# Nanobody substitutions at the surface of YbeY

The target was the bacterial endoribonuclease YbeY.

Target sequence: MSATSPHQTSTRYVRSSPRPLLESFTQESVMRKRITLLATRRIQRKAALRRLVKSVLDAQGCNKRVNIVLTDDETLRDLNERFKGRKGPTDVLAFDFEEPDFLGEVYVSLDRAREQALDYGVSEEEEIERLVLHGLLHLLGYPHTQMEPIMKRYLG

Starting nanobody, numbered sequentially like the target: QVQLVESGGGLVQPGGSLRLSCAASGSTSFVLRVGWYRQAPGEQRESVASMFFDFFLAYADSVKGRFTISRDNAKNTVALQMNSLKPEDTAVYYCHARLLGDGKPRSYWGQGTQVTVSS

Structure prediction before any mutation:
């Protein structure tokens, strides 16, 4: 698919296609909960995903809150372009806002998770867990070169 | 520097409606998330409604069907329409935004506006 359009302007941030409103299929939790999980479509095994995130935070002694936002390729592509990331997958991004008691937000593309799960021969839920864990370890300060052995420990 | 200013709070009877508005001033930034939190006396601050980007909405269970978050890009404002208000909605309401800025994520809080639902 070509990125070129005959109506493209020279202004980099001009967007011509606002997206229709979409309400989350999971609910934003009350602030007293440590883990907030939001998704643009229904996902299976959300309790298992919450347990994985909890086990990692507990093992790291982290009491900060975290938001996990499961969304789509369009969103992750736009975020990636805005930060001009040179490397790393567009399937997951993580942001630290330097807020007190807030670890940050992890954004995962459900579209990439679904396609990657097929390629790897695993369930979609297993791939979502892998991507979430990758983003979470990034927020916890682990260098990319150390992530695979750590992720294998938590994912089994 | 970005500053968020809420308006539209006040006293209203049960079953009534209020519309809160949040205006941003300062440097324009890419808005990752904008939303509303509330805090009642003696309670923790809780998220009420959020808009991620300009399309993806999330609401607290206690306000679903009664509250609607919306955004006016031309005026650089976000609003919370609150219908069918109940005494338990009494709280200070805060506007909150997470912005990507010039490549560095930052967040901002407004100073809050009081909403009181009472006979």
């Amino acid at each position: 698919m070509s990125a070129t359009s005959p109506h493209q302007t020279s202004t980099r941030y001009v967007r011509s296609s606002p997206r229709p409103l979409l309400e989350s299929f999971t609910q934003e939790s009350v602030m007293r909960k440590r883990i907030t999980l939001l998704a643009t479509r229904r996902i299976q095994r959300k309790a298992a995903l919450r347990r994985l995130v909890k086990s990692v935070l507990d093992a790291q002694g982290c009491n900060k809150r975290v938001n996990i936002v499961l969304t789509d390729d369009e969103t992750l592509r736009d975020l990636n372009e805005r930060f001009k990331g040179r490397k790393g997958p567009t399937d997951v991004l993580a942001f630290d806002f330097e807020e007190p008691d807030f670890l940050g937000e992890v954004y995962v593309s459900l579209d990439r998770a679904r396609e990657q799960a097929l390629d790897y021969g695993v369930s979609e839920e297993e791939e979502i867990e892998r991507l979430v864990l990758h983003g979470l370890l990034h927020l916890l300060g682990y260098p990319h070169t150390q992530m695979e052995p750590i992720m294998k420990r938590y994912l089994g | 520097q970005v500053q968020l200013v809420e308006s539209g709070g006040g006293l209203v009877q049960p079953g009534g409606s209020l519309r809160l508005s949040c205006a941003a001033s300062g440097s324009t930034s890419f808005v990752l998330r904008v939303g509303w939190y509330r805090q009642a006396p003696g309670e923790q601050r809780e998220s009420v409604a959020s808009m991620f980007f300009d399309f993806f909405l999330a609401y607290a269970d206690s306000v679903k069907g009664r509250f609607t978050i919306s955004r006016d890009n031309a005026k650089n404002t976000v609003a919370l329409q609150m219908n069918s208000l109940k005494p338990e909605d009494t709280a200070v309401y805060y506007c909150h935004a997470r912005l990507l800025g010039d490549g560095k994520p930052r967040s901002y809080w407004g100073q809050g506006t009081q909403v009181t639902v009472s006979s």

All structures and changes in binding described here came from prediction, not from measurement.

## Trial 1: P105L

With P105L in CDR3, the modelled interface deteriorated sharply. The proline had rested against the target's F83, F95 and F97, whereas the leucine variant could not be placed reliably. Proline's compact ring may both fit this aromatic patch and hold the loop in shape.

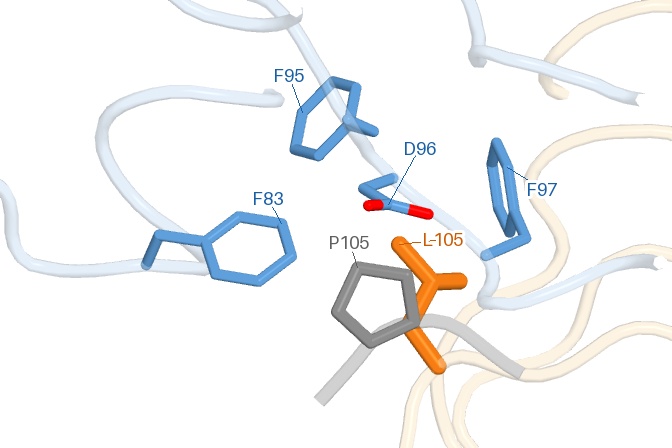
P105L, overlaid on the earlier pose, beside target F83, F95 and F97, with the old side chain gray, the new one orange and target residues blue. Each close-up shows one of several predicted models, with close polar atoms joined by dashes; the text counts only contacts that most of the models share.

## Trial 2: L100F

The CDR3 substitution L100F also caused a large deterioration in the modelled interface. Phenylalanine kept leucine's contacts with target F83 and F95, but the nanobody shifted, and its R33 and S47 lost their polar links to target E28. The ring may have been too bulky here.

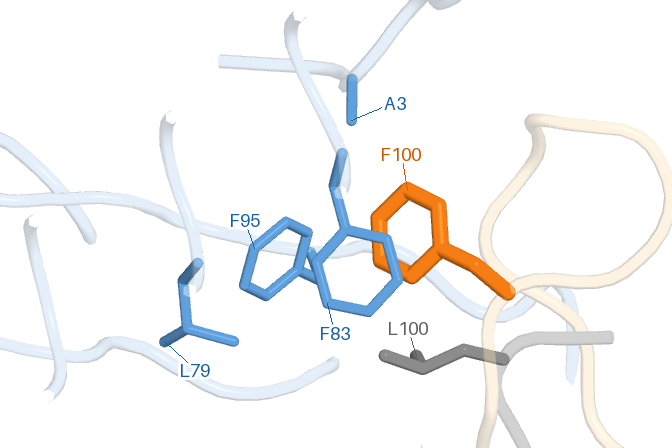
L100F with target L79, F83 and F95.

## Trial 3: F30R and Y59D

Combining F30R in CDR1 with Y59D in CDR2 made the modelled interface much worse. F30 had lain against target L79 and R82, and Y59 against E23. No dependable pose remained. Each substitution could have brought like charges together, though their effects were not separated.

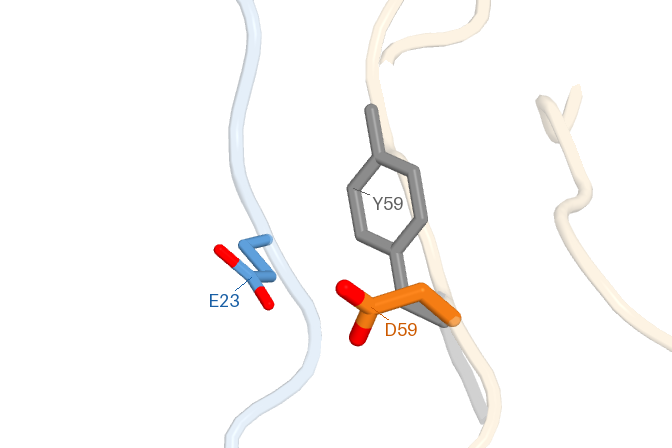
Y59D, overlaid on the earlier pose, with target E23.

## Trial 4: F30L and F55I

The modelled interface deteriorated when F30L was paired with F55I in CDR2. L30 still reached target R82 but no longer L79. In a shifted pose, I55 only grazed T40, T71 and T75, giving up phenylalanine's packing on R19 and backbone hydrogen bond to L22. Either loss could have mattered.

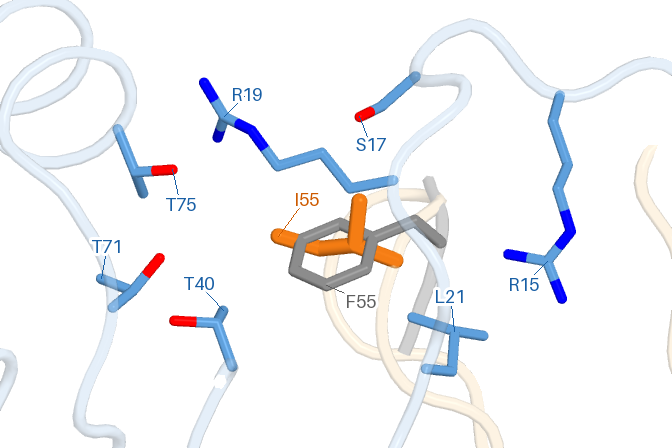
F55I with target R19, T40, T71 and T75, the old binder overlaid on the new pose.

## Trial 5: Y59F and L100H

Y59F and L100H together brought a steep decline in the modelled interface. The original residues had touched target E23 and the F83–F95 pair, respectively, and the variant's placement was uncertain. Polar histidine may suit that aromatic pair poorly, but the missing tyrosine hydroxyl could also have contributed.

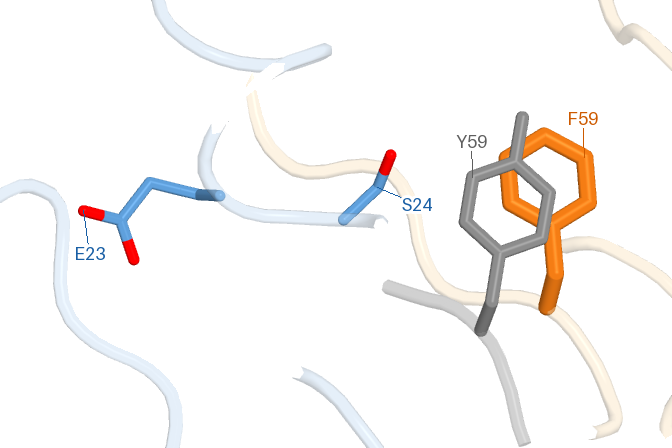
Y59F with target E23 and S24.

## Trial 6: F52R

After F52R in CDR2, the modelled interface deteriorated severely. F52 had covered target L38, V69 and Y107, a largely nonpolar strand surface where burying a charge would probably be costly. The arginine variant found no convincing pose.

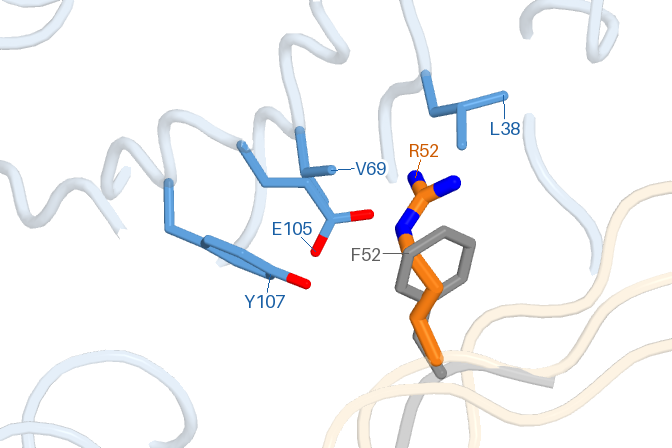
F52R, overlaid on the earlier pose, with target L38, V69 and Y107.

## Trial 7: F56L

F56L in CDR2 improved the modelled interface and became the working design. Leucine kept target L22, S24 and T40 while releasing E23, L38, A39 and V69, and the neighbouring F55 now reached T40. The smaller side chain may have let the loop settle more comfortably. The nanobody's R33 and S47 lost their links to target E28, so these appeared dispensable.

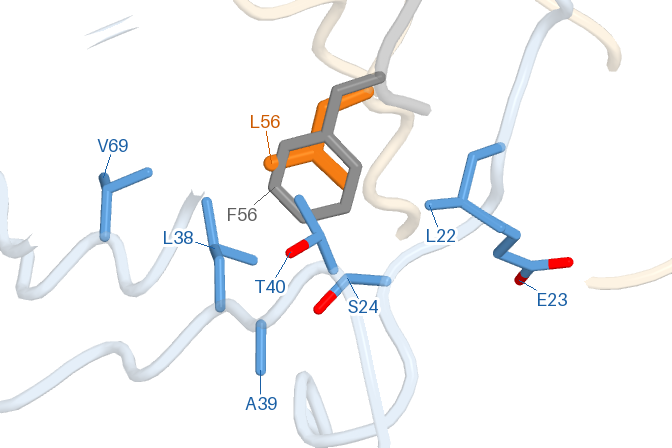
F56L with target L22, S24, L38, T40 and V69.

## Trial 8: F52P and L56F

Introducing F52P while reversing the previous substitution with L56F left the modelled interface far worse. F52 had packed against target L38 and V69, and L56 against L22, S24 and T40. No reliable pose emerged. Beyond the cost of the reversal, proline may have distorted CDR2 and left nonpolar surface uncovered.

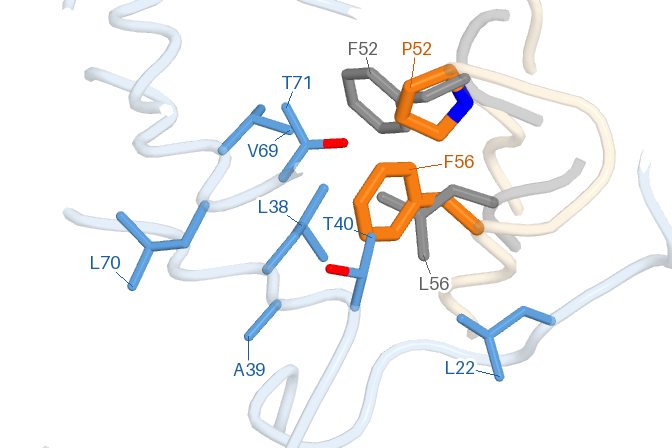
L56F and F52P, overlaid on the earlier pose, with target L22, L38, T40 and V69.

## Trial 9: H96Y

The modelled interface deteriorated greatly with H96Y in CDR3. Histidine had only brushed target E99 in the working design, which hardly explained why the variant could not be positioned with confidence. Tyrosine may have crowded the base of the loop.

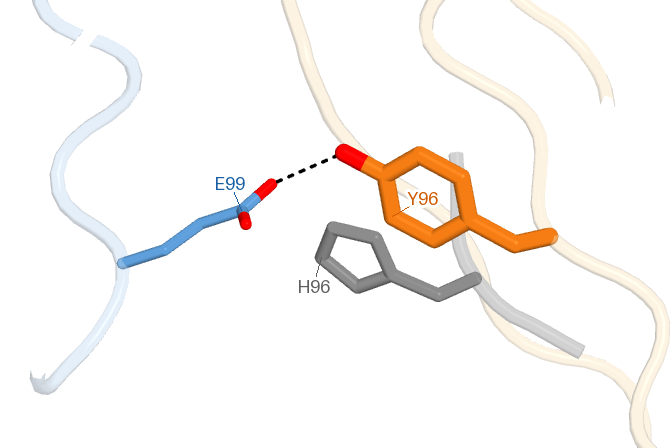
H96Y with target E99.

## Trial 10: L32M and F55Q

L32M in CDR1, together with F55Q, produced a large deterioration in the modelled interface. Methionine retained leucine's contacts with target L79, F95, F97 and Y107. Glutamine lost T40 but kept the backbone bond to L22 and added a hydrogen bond to R19. These largely preserved contacts did not account for the result.

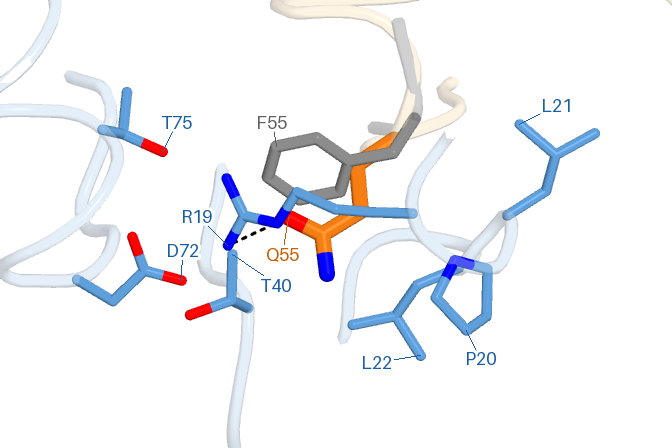
F55Q with target R19, L22 and T40.

## Trial 11: R106V and S107A

With R106V and S107A in CDR3, the modelled interface improved, and both were carried forward. Valine, like arginine, scarcely met target F97. Alanine stayed against E99 without serine's hydrogen bond. Elsewhere, the nanobody's D54 formed a salt bridge with target R15 and its L100 reached R82, although L32 left F97. The benefit may have been indirect and could not be assigned to either substitution.

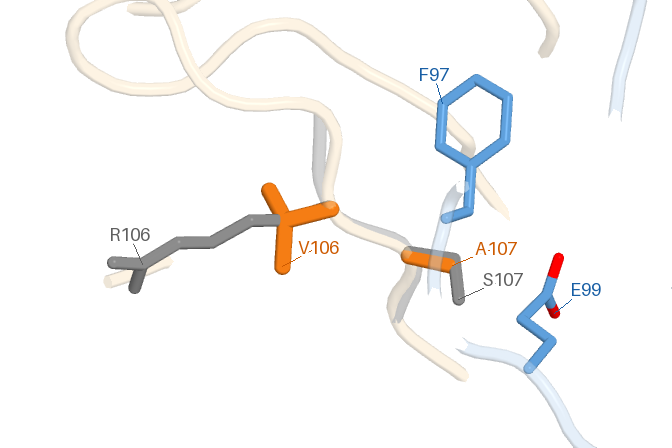
S107A and R106V with target F97 and E99.

## Trial 12: F53Y and P105N

Pairing F53Y in CDR2 with P105N caused the modelled interface to deteriorate. Tyrosine gained a hydrogen bond to target D78 but lost Y107. Asparagine bonded to the backbone of target D96 and kept F97, while abandoning F83 and F95. The new hydrogen bonds apparently did not repay the lost aromatic packing.

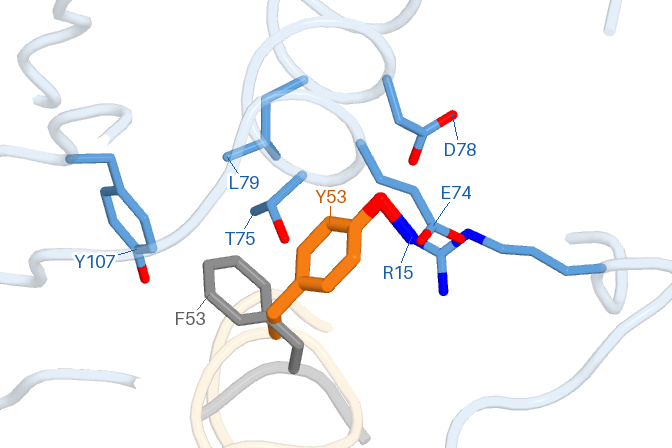
F53Y with target T75, D78, L79 and Y107.

## Trial 13: R33N and F53I

R33N in CDR1 and F53I improved the modelled interface, and both joined the working design. Asparagine hydrogen-bonded to target E105, which arginine had only skimmed. Isoleucine kept T75 and Y107 and exchanged L79 for T71, while the nanobody's L32 regained target F97. Shorter side chains may have fitted more closely, though neither was tested alone.

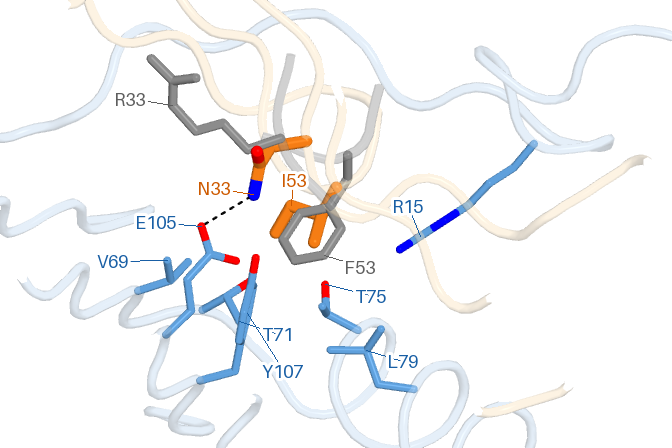
F53I and R33N with target T71, T75, E105 and Y107.

## Trial 14: F55Q

On its own, F55Q left the modelled interface about as good as before, and it was not retained. Phenylalanine had touched target R19, L22 and T40, but glutamine made no lasting contact. As the pose shifted, the nanobody's D54 engaged target T40 and T71, perhaps compensating. This cast suspicion on L32M in trial 10, although the background had since changed.

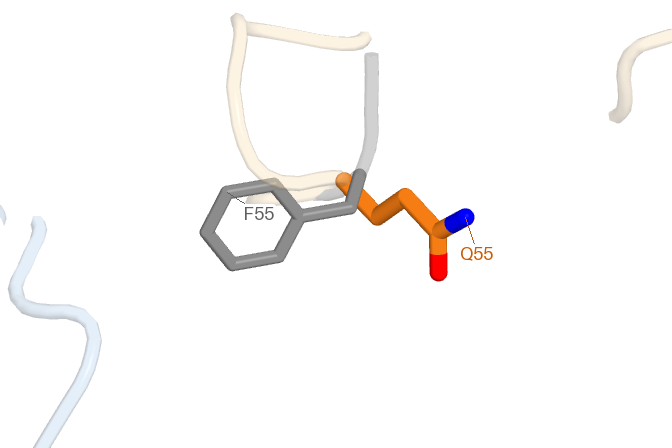
F55Q, with the old binder overlaid on the new pose.

## Trial 15: L56H and R98M

The modelled interface deteriorated heavily under L56H and the CDR3 substitution R98M. The nanobody shifted, with histidine leaving target L22, S24 and T40 for Q27, L38 and A39. Methionine kept F97 and F102 and removed a positive charge near R65, but forfeited arginine's salt bridges to E99 and E105. Both substitutions were plausible causes.

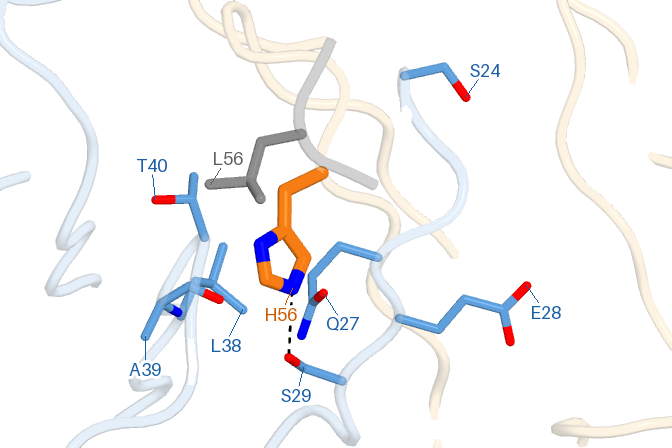
L56H with target Q27, L38 and A39.

## Trial 16: D54I and H96T

D54I in CDR2 and H96T made the modelled interface worse. Aspartate had been only loosely near target R15 and L21. In a shifted pose, I54 took over target T71 and T75 from I53, while T96 lost histidine's hydrogen bond to E99. The added nonpolar residue seemed merely to displace its neighbour.

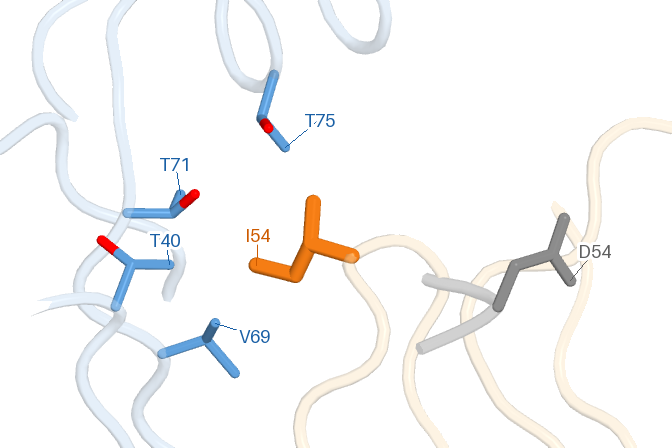
D54I with target T71 and T75, the old binder overlaid on the new pose.

## The final design

The best design came from trial 13 and carried R33N, F53I, F56L, R106V and S107A. Its modelled interface was confidently placed and far better than the starting one.

Final sequence: QVQLVESGGGLVQPGGSLRLSCAASGSTSFVLNVGWYRQAPGEQRESVASMFIDFLLAYADSVKGRFTISRDNAKNTVALQMNSLKPEDTAVYYCHARLLGDGKPVAYWGQGTQVTVSS

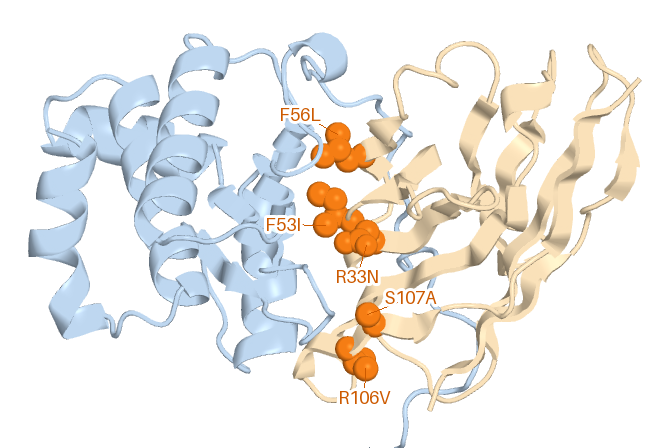
The final complex, with the target pale blue, the nanobody pale orange and the substituted side chains as orange spheres.

## What the predictions favored

The predictions favored nonpolar cover for target L79, F83, F95 and F97, supplied by the nanobody's F30, L32, L100 and P105. In CDR2, they favored F52 over target L38 and V69, with moderately sized aliphatic residues at 53 and 56. The backbones of nanobody F55 and L57 bonded to the target loop around L22, although position 55 tolerated glutamine in one background. Acidic target E99 and E105 were met by the nanobody's N33, H96 and R98, suggesting a need for hydrogen-bond donors and positive charge there.

The clearest things to avoid were arginine at nanobody position 52 and larger side chains at 96, 100 or 105. Paired substitutions also cautioned against trading nonpolar packing for hydrogen bonds.